# Mutating a nanobody against a thioredoxin domain

The surface this nanobody covers is mostly loops, together with the start of a helix. It presents a tryptophan and a tyrosine among charged side chains and accessible stretches of backbone. It belongs to a thioredoxin domain-containing protein from Flavobacteriia, and the sequence used may be just one domain of that protein.

Target sequence: MKMYSLLLILMFCGMVNAQESFEENVQDVEVIEEVEINWFTDFKTAKAAAKKQSKPMLVYFTGSDWCKPCVKLKKDFFNTPQFAEASEDYIVVMLDIPYRDDIITIEQKQINKDMQKKLRVSKFPTLLALDHNGRERNRMERYSFPDPQYYWEFMDNNERLFGL

Starting nanobody (VHH, 122 residues): QVQLVESGGGLVQAGGSLRLSCAASGSTSDINLMGWYRQAPGKQRELVAVINFLGETYYADSVEGRSTISSDNAKNTVYLQLSSLKPEDTAVYYCNALAVDERWSGRPYDYWGQGTQVTVSS

Predicted starting complex, target first:
Amino acid sequence: MKMYSLLLILMFCGMVNAQESFEENVQDVEVIEEVEINWFTDFKTAKAAAKKQSKPMLVYFTGSDWCKPCVKLKKDFFNTPQFAEASEDYIVVMLDIPYRDDIITIEQKQINKDMQKKLRVSKFPTLLALDHNGRERNRMERYSFPDPQYYWEFMDNNERLFGL
Amino acid sequence: QVQLVESGGGLVQAGGSLRLSCAASGSTSDINLMGWYRQAPGKQRELVAVINFLGETYYADSVEGRSTISSDNAKNTVYLQLSSLKPEDTAVYYCNALAVDERWSGRPYDYWGQGTQVTVSS
Repeated sequence: MKMYSLLLILMFCGMVNAQESFEENVQDVEVIEEVEINWFTDFKTAKAAAKKQSKPMLVYFTGSDWCKPCVKLKKDFFNTPQFAEASEDYIVVMLDIPYRDDIITIEQKQINKDMQKKLRVSKFPTLLALDHNGRERNRMERYSFPDPQYYWEFMDNNERLFGL
Repeated sequence: QVQLVESGGGLVQAGGSLRLSCAASGSTSDINLMGWYRQAPGKQRELVAVINFLGETYYADSVEGRSTISSDNAKNTVYLQLSSLKPEDTAVYYCNALAVDERWSGRPYDYWGQGTQVTVSS
């Protein structure tokens, strides 16, 4: 399973496996493999899913168009195959609070801001670990030193908290 | 702390152009996004244009095609070029900066200038 990153629109045509089309890379273009994770974008819907599946939640507060450390964390942590695998044990939800009005609906942005206040989130990024009833058990705030090891330690602690 | 100083407002004939400037000082490395808002008499303040730390820009529908936001990072200054001005563009224009103290607090803060008047005569 040691794959170098794949980044190429040609590799994604027709949902073809990257390994299957290796010879189709005529120009030695490095392809960065995008990891696909099914993020919820609404807290209430995510909480209902968590309760139904008896899974804990990871609740991620971000600012997609203004948060410099959030962009770095996405590259260093969320956009890794390791996180994709770990996330399967959780209901994952991204609560984006963009500055622009055209990335998510104005209604959803207000809902996300209301949830930010309810969960007492004042720092970005913030990653919360909630149990399947929505009770907060752990949190990680900021990404001031761009070393994802702190976020992996947070994930290790969550595995212990939730018996995963 | 960030301080914002606007300039370039004034009186202009319909169809004319203005360039607004906003110079930022203080903790300018913390600035993640800068933009322009405007408030006409009797109306709520509305977004006009923003530019973020990646150079990505966004414009409100009311000014799209008639405005350009740009930055001069060496001067910590953003500009809003307004053209084909209409009487309904008459407003006080406010510069905004969204800053994040990534090193210590991690909290986002909005900073505002005092505004510059733009008046478009018919």

Numbering runs sequentially along each chain and follows no antibody scheme. Nothing here is measured: structures and effects on binding all come from a predictive model.

At the start, all three of the binder's CDR loops and one framework residue touch the target, with many contacts gathered around target W66 and Y99. Each round makes one mutation in the binder and compares it with the baseline, the best design up to that point.

## Round 1: R103→L

The R103→L variant is predicted to bind the target far worse. This CDR3 arginine only grazes target R142 and S144, yet with leucine the model finds no reliable placement for the binder. Such light contacts do not explain the loss. The starting design remains the baseline.

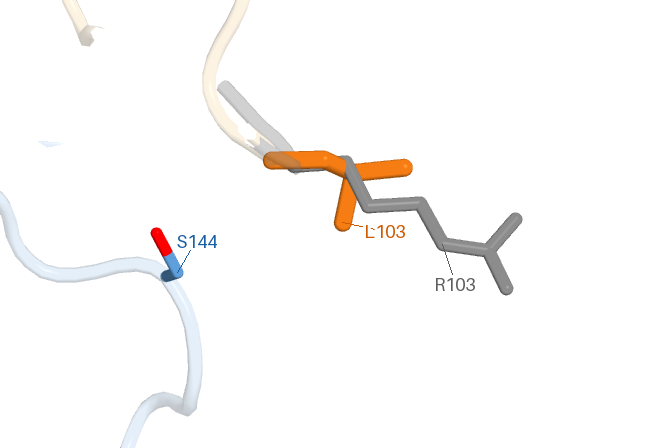
R103→L laid onto the earlier pose near target S144; in the close-ups, old side chains are gray, new ones orange and target residues blue. These views use one predicted model apiece and draw its polar contacts as dashes; a bond that most other predictions lack is treated as absent in the text.

## Round 2: A99→G

For A99→G, the prediction is favorable. Neither alanine nor glycine at this CDR3 position keeps a steady hold on the target, but the neighboring binder V100 gains packing against target C67 and P69. Removing the methyl group may let the loop bend so that the valine sits closer. G99 joins the baseline.

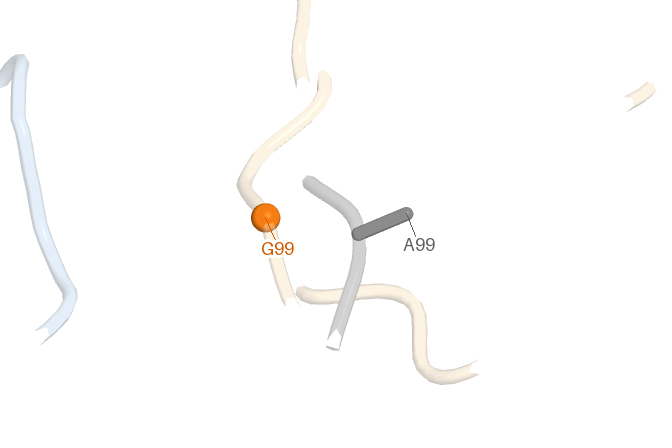
A99→G, with no target residue close enough to be drawn.

## Round 3: Y58→K

With Y58→K, predicted binding goes down sharply. The CDR2 tyrosine lies against target R100 and D102. Lysine instead hydrogen-bonds to the backbone of target I103, and the binder adopts a different pose. A flexible, positive chain is probably a poor substitute for a flat ring beside an arginine. Y58 stays.

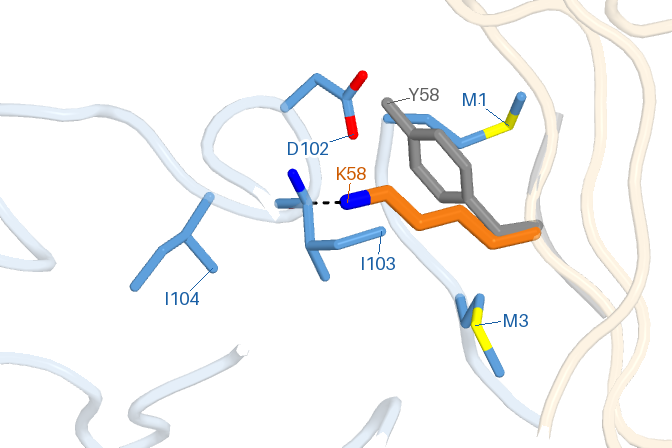
Y58→K, with the old binder laid onto the new pose, near target M1, M3, D102, I103 and I104.

## Round 4: W104→D

The W104→D variant is expected to bind about as well as the baseline. In CDR3, W104 hydrogen-bonds to target R142 through its backbone. Aspartate only brushes that arginine, and binder R103 also loses a backbone bond to it. The large ring appears dispensable, and the opposite charge forms no steady salt bridge. The baseline is unchanged.

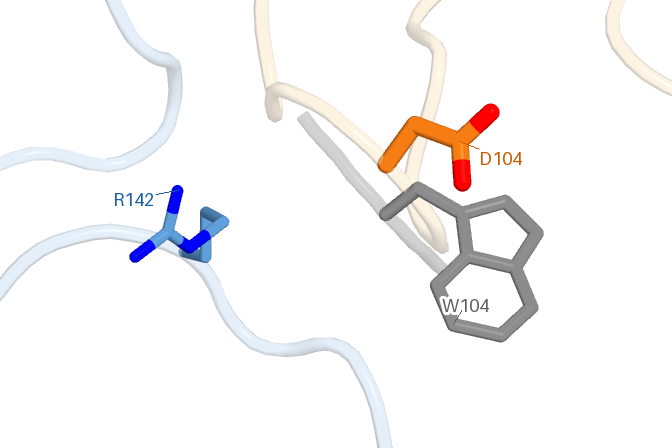
W104→D beside target R142.

## Round 5: G106→P

The computed effect of G106→P is strongly unfavorable. This CDR3 glycine makes a backbone-to-backbone hydrogen bond with target F124, whereas the proline variant has no dependable pose. Proline lacks an amide hydrogen and restricts the backbone, and either property could spoil such a close pairing. G106 is retained.

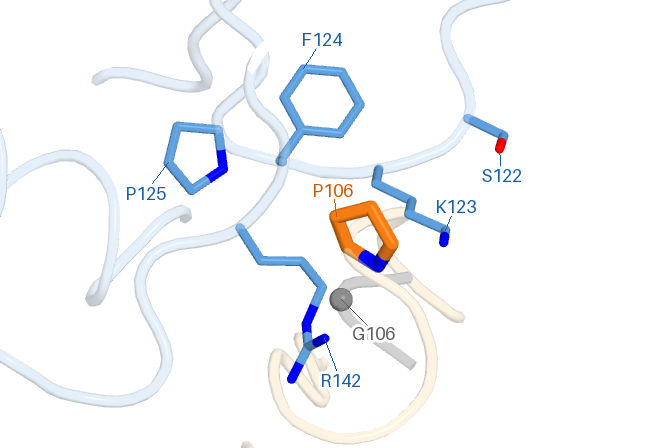
G106→P laid onto the earlier pose, beside target S122, K123, F124, P125 and R142.

## Round 6: Y58→F

Predicted binding goes down with Y58→F. Phenylalanine rests on target R100 and D102 just as tyrosine does, so the listed partners do not account for the difference. The missing hydroxyl may suit these charged surroundings. The drop is smaller than with lysine, which suggests that both ring and hydroxyl contribute. The baseline keeps tyrosine.

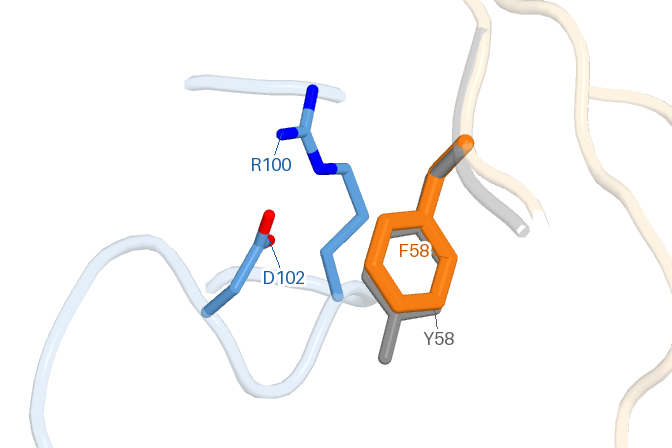
Y58→F against target R100 and D102.

## Round 7: L33→Y

The L33→Y variant should bind far worse, according to the prediction. In CDR1, L33 fits against target D65, W66 and Y99, touching both aromatics. With tyrosine, the model cannot place the binder confidently. The likely reason is that a longer, rigid side chain overfills a space that suits leucine. The mutation is dropped.

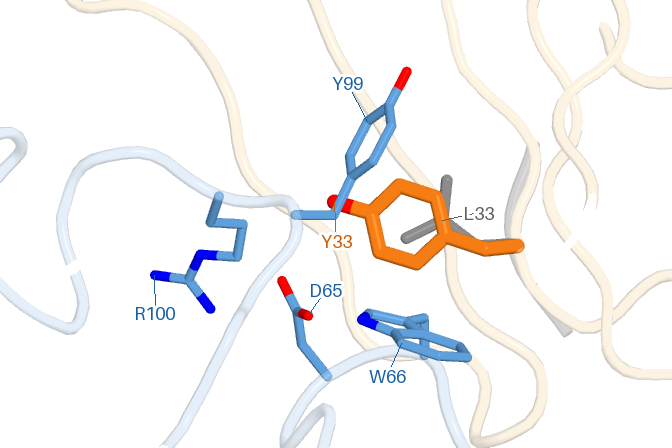
L33→Y among target D65, W66, Y99 and R100.

## Round 8: N52→L

N52→L comes out strongly unfavorable for predicted binding. The CDR2 asparagine hydrogen-bonds to the backbone of target D65, while leucine can only lean against that residue. Binder F53 loses its contact with target C67, and binder R103 its backbone bond to target R142. A new salt bridge from binder E56 to target R100 does not compensate. The small amide probably holds CDR2 in position, and it stays.

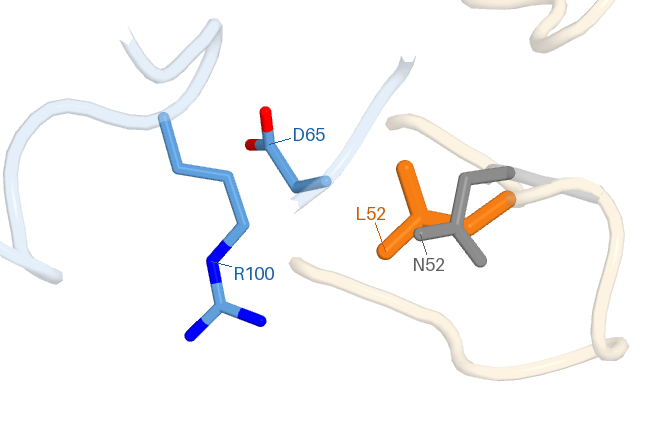
N52→L near target D65 and R100.

## Round 9: L98→G

With L98→G, modelled binding falls steeply. This CDR3 leucine packs against target W66 and Y99, and without its side chain no convincing complex emerges. Glycine presumably leaves a hollow beside the two rings and may also loosen the base of the loop. The baseline stands.

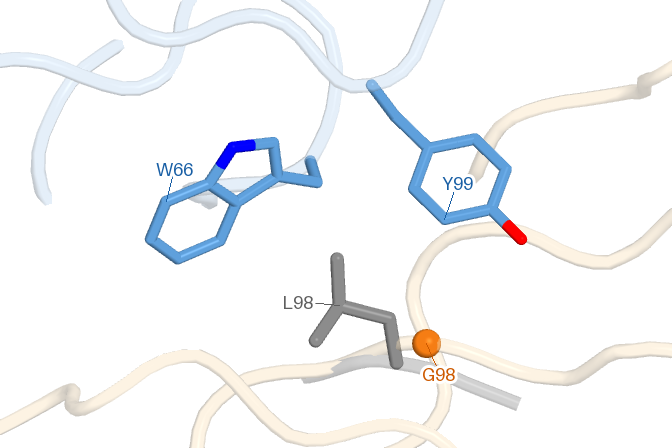
L98→G beside target W66 and Y99.

## Round 10: E102→G

The E102→G variant is predicted to bind much worse. In the baseline, this CDR3 glutamate touches target P69 and forms a salt bridge with target K72. Glycine can offer neither the reach nor the charge, and the binder's placement becomes uncertain. Added loop flexibility could also play a part. E102 is kept.

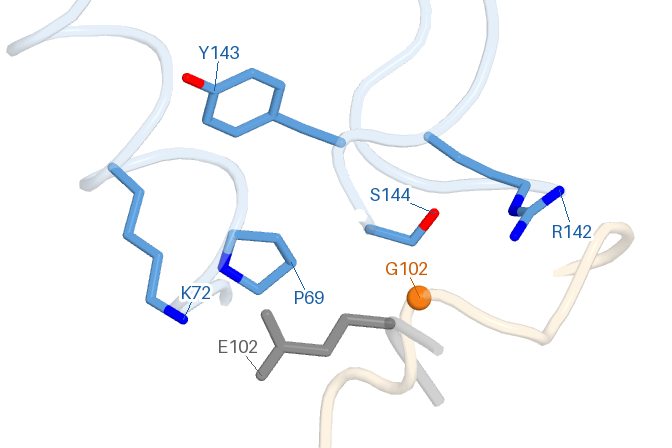
E102→G laid onto the earlier pose, near target P69, K72, R142, Y143 and S144.

## Round 11: N32→Y

For N32→Y, the prediction is heavily unfavorable. The CDR1 asparagine hydrogen-bonds to the backbone of target W66, and the tyrosine variant gives no trustworthy pose. A bulky ring may not fit so near the target's main chain, though crowding cannot be separated here from loss of the bond. N32 remains.

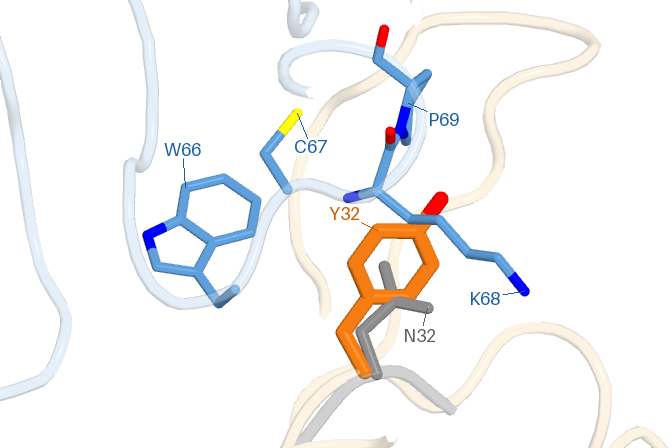
N32→Y laid onto the earlier pose, beside target W66, C67, K68 and P69.

## Round 12: E102→P

Predicted binding drops a long way with E102→P. The glutamate's contacts with target P69 and K72 vanish, and proline makes no lasting ones of its own. Binder V100 also leaves target C67, and binder R103 loses its backbone bond to target R142. Since flexible glycine and rigid proline both fare badly, the glutamate side chain itself probably matters, although both could distort the loop. The baseline holds.

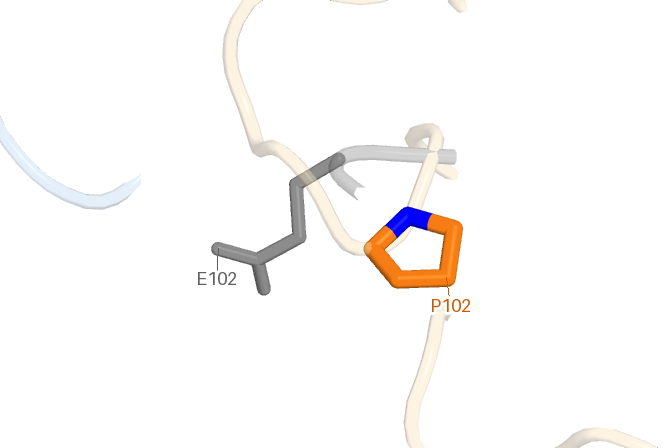
E102→P, with the old binder laid onto the new pose and no target residue close enough to be drawn.

## Round 13: N52→E

The N52→E variant is expected to bind far worse. Glutamate gives up the hydrogen bond to the backbone of target D65 and presses a negative charge close to that aspartate. It gains a salt bridge with target R100, but binder F53 comes away from target W66 and C67. Repulsion may contribute, yet the feature shared with leucine is the lost bond and a disturbed F53. Asparagine is retained.

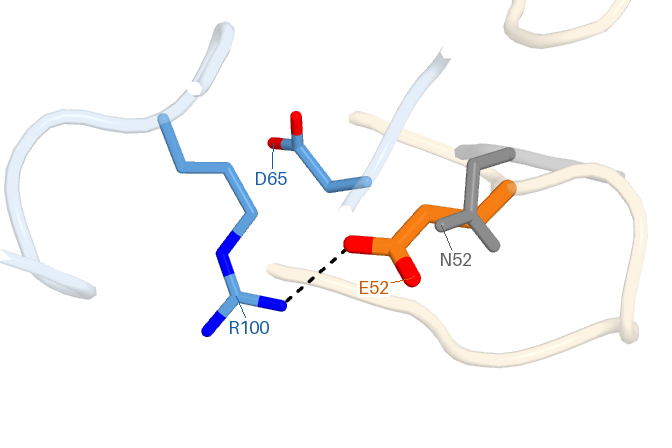
N52→E near target D65 and R100.

## Round 14: F53→Y

The modelled effect of F53→Y is strongly unfavorable. This CDR2 phenylalanine nestles against target W66, C67, K68 and V71. Tyrosine keeps only the K68 contact, and binder R103 loses its backbone bond to target R142. The snug, largely nonpolar site seems to have no room or partner for a hydroxyl. F53 stays.

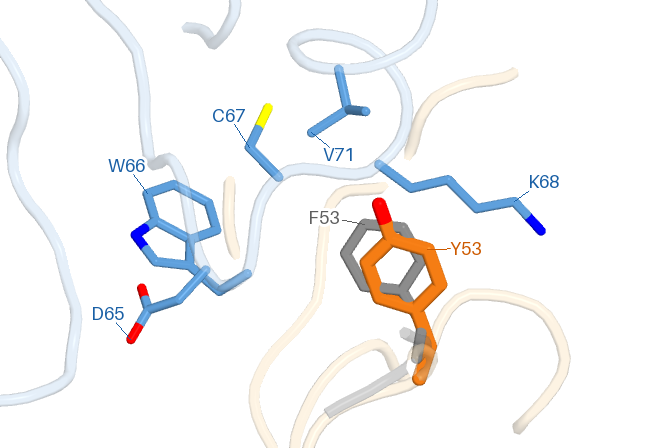
F53→Y among target D65, W66, C67, K68 and V71.

## Round 15: L98→F

With L98→F, predicted binding goes up. Phenylalanine packs on the same target residues as leucine, W66 and Y99, and its broader face plausibly fills the space better, consistent with the loss seen for glycine. Binder E102 trades its contact with target P69 for one with F145. Binder N32 loses its hydrogen bond to the backbone of target W66, so that bond appears not to be essential. F98 joins G99 in the baseline.

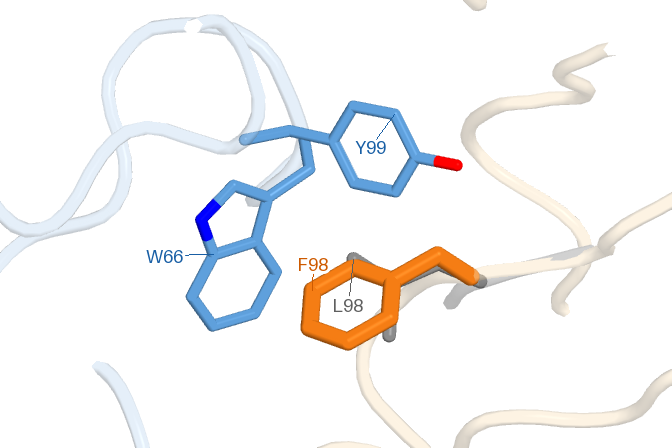
L98→F against target W66 and Y99.

## Round 16: G99→P

The G99→P variant is predicted to bind far worse. The glycine hardly touches target W66, yet proline leaves the model without a settled pose. Glycine outperforms alanine here and proline does very poorly, which points to a need for backbone freedom or minimal bulk at this point in CDR3. G99 is kept.

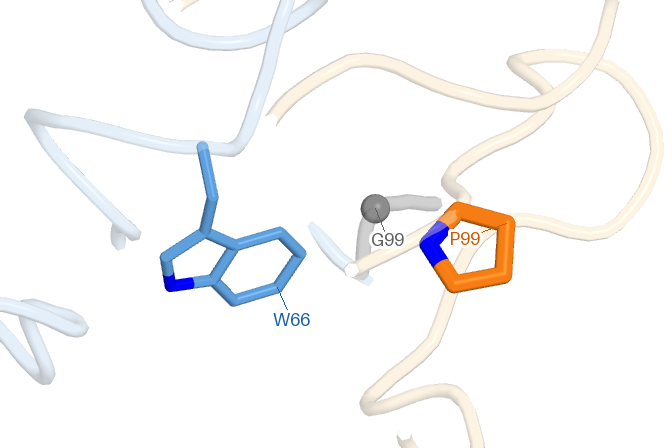
G99→P near target W66.

## Round 17: S105→Q

For S105→Q, the prediction shows essentially no effect. Serine and glutamine at this CDR3 position both just skim target K123 and R142. Binder E102 and R103 lose their backbone bonds to target R142, and E102 its packing on target F145, with no evident cost. This edge of the interface seems able to rearrange. The baseline keeps serine.

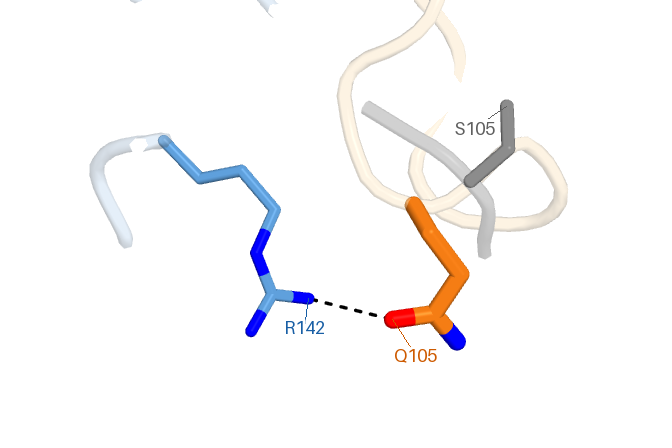
S105→Q beside target R142.

## The resulting design

The best design is the round 15 variant, carrying L98→F/A99→G. Its interface is modelled with confidence, and it is predicted to bind far better than the starting nanobody.

Final sequence: QVQLVESGGGLVQAGGSLRLSCAASGSTSDINLMGWYRQAPGKQRELVAVINFLGETYYADSVEGRSTISSDNAKNTVYLQLSSLKPEDTAVYYCNAFGVDERWSGRPYDYWGQGTQVTVSS

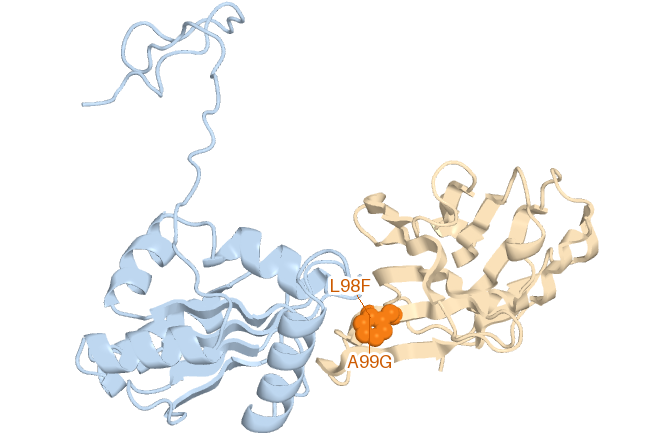
The final complex, with the target pale blue, the binder pale orange and the side chains changed from the start as orange spheres.

## What this target wants from a binder

The predictions favor close hydrophobic packing around target W66 and Y99, with leucine at binder position 33 and a large nonpolar side chain, phenylalanine among those tried, at 98. Binder V50 and P108 add packing, and Y37 and N96 hydrogen-bond to target Y99, though these four are untested.

In CDR2, the model prefers asparagine at 52 for the backbone of target D65, phenylalanine at 53 for the patch from target W66 to V71, and tyrosine at 58 against target R100 and D102. A hydroxyl is thus favored at the charged site and disfavored at the nonpolar one.

In CDR3, the predictions favor glycine at 99, which seems to help binder V100 reach target C67 and P69, and glycine at 106 for backbone pairing with target F124. They also favor keeping binder E102 and R103, for reasons the contacts leave partly open. Positions 104 and 105 each tolerate the one substitution tried.

The changes to avoid, by these predictions, are proline at binder 99, 102 or 106, tyrosine at 32, 33 or 53, glycine at 98 or 102, and trading the backbone hydrogen bond made by binder N52 for a salt bridge to target R100.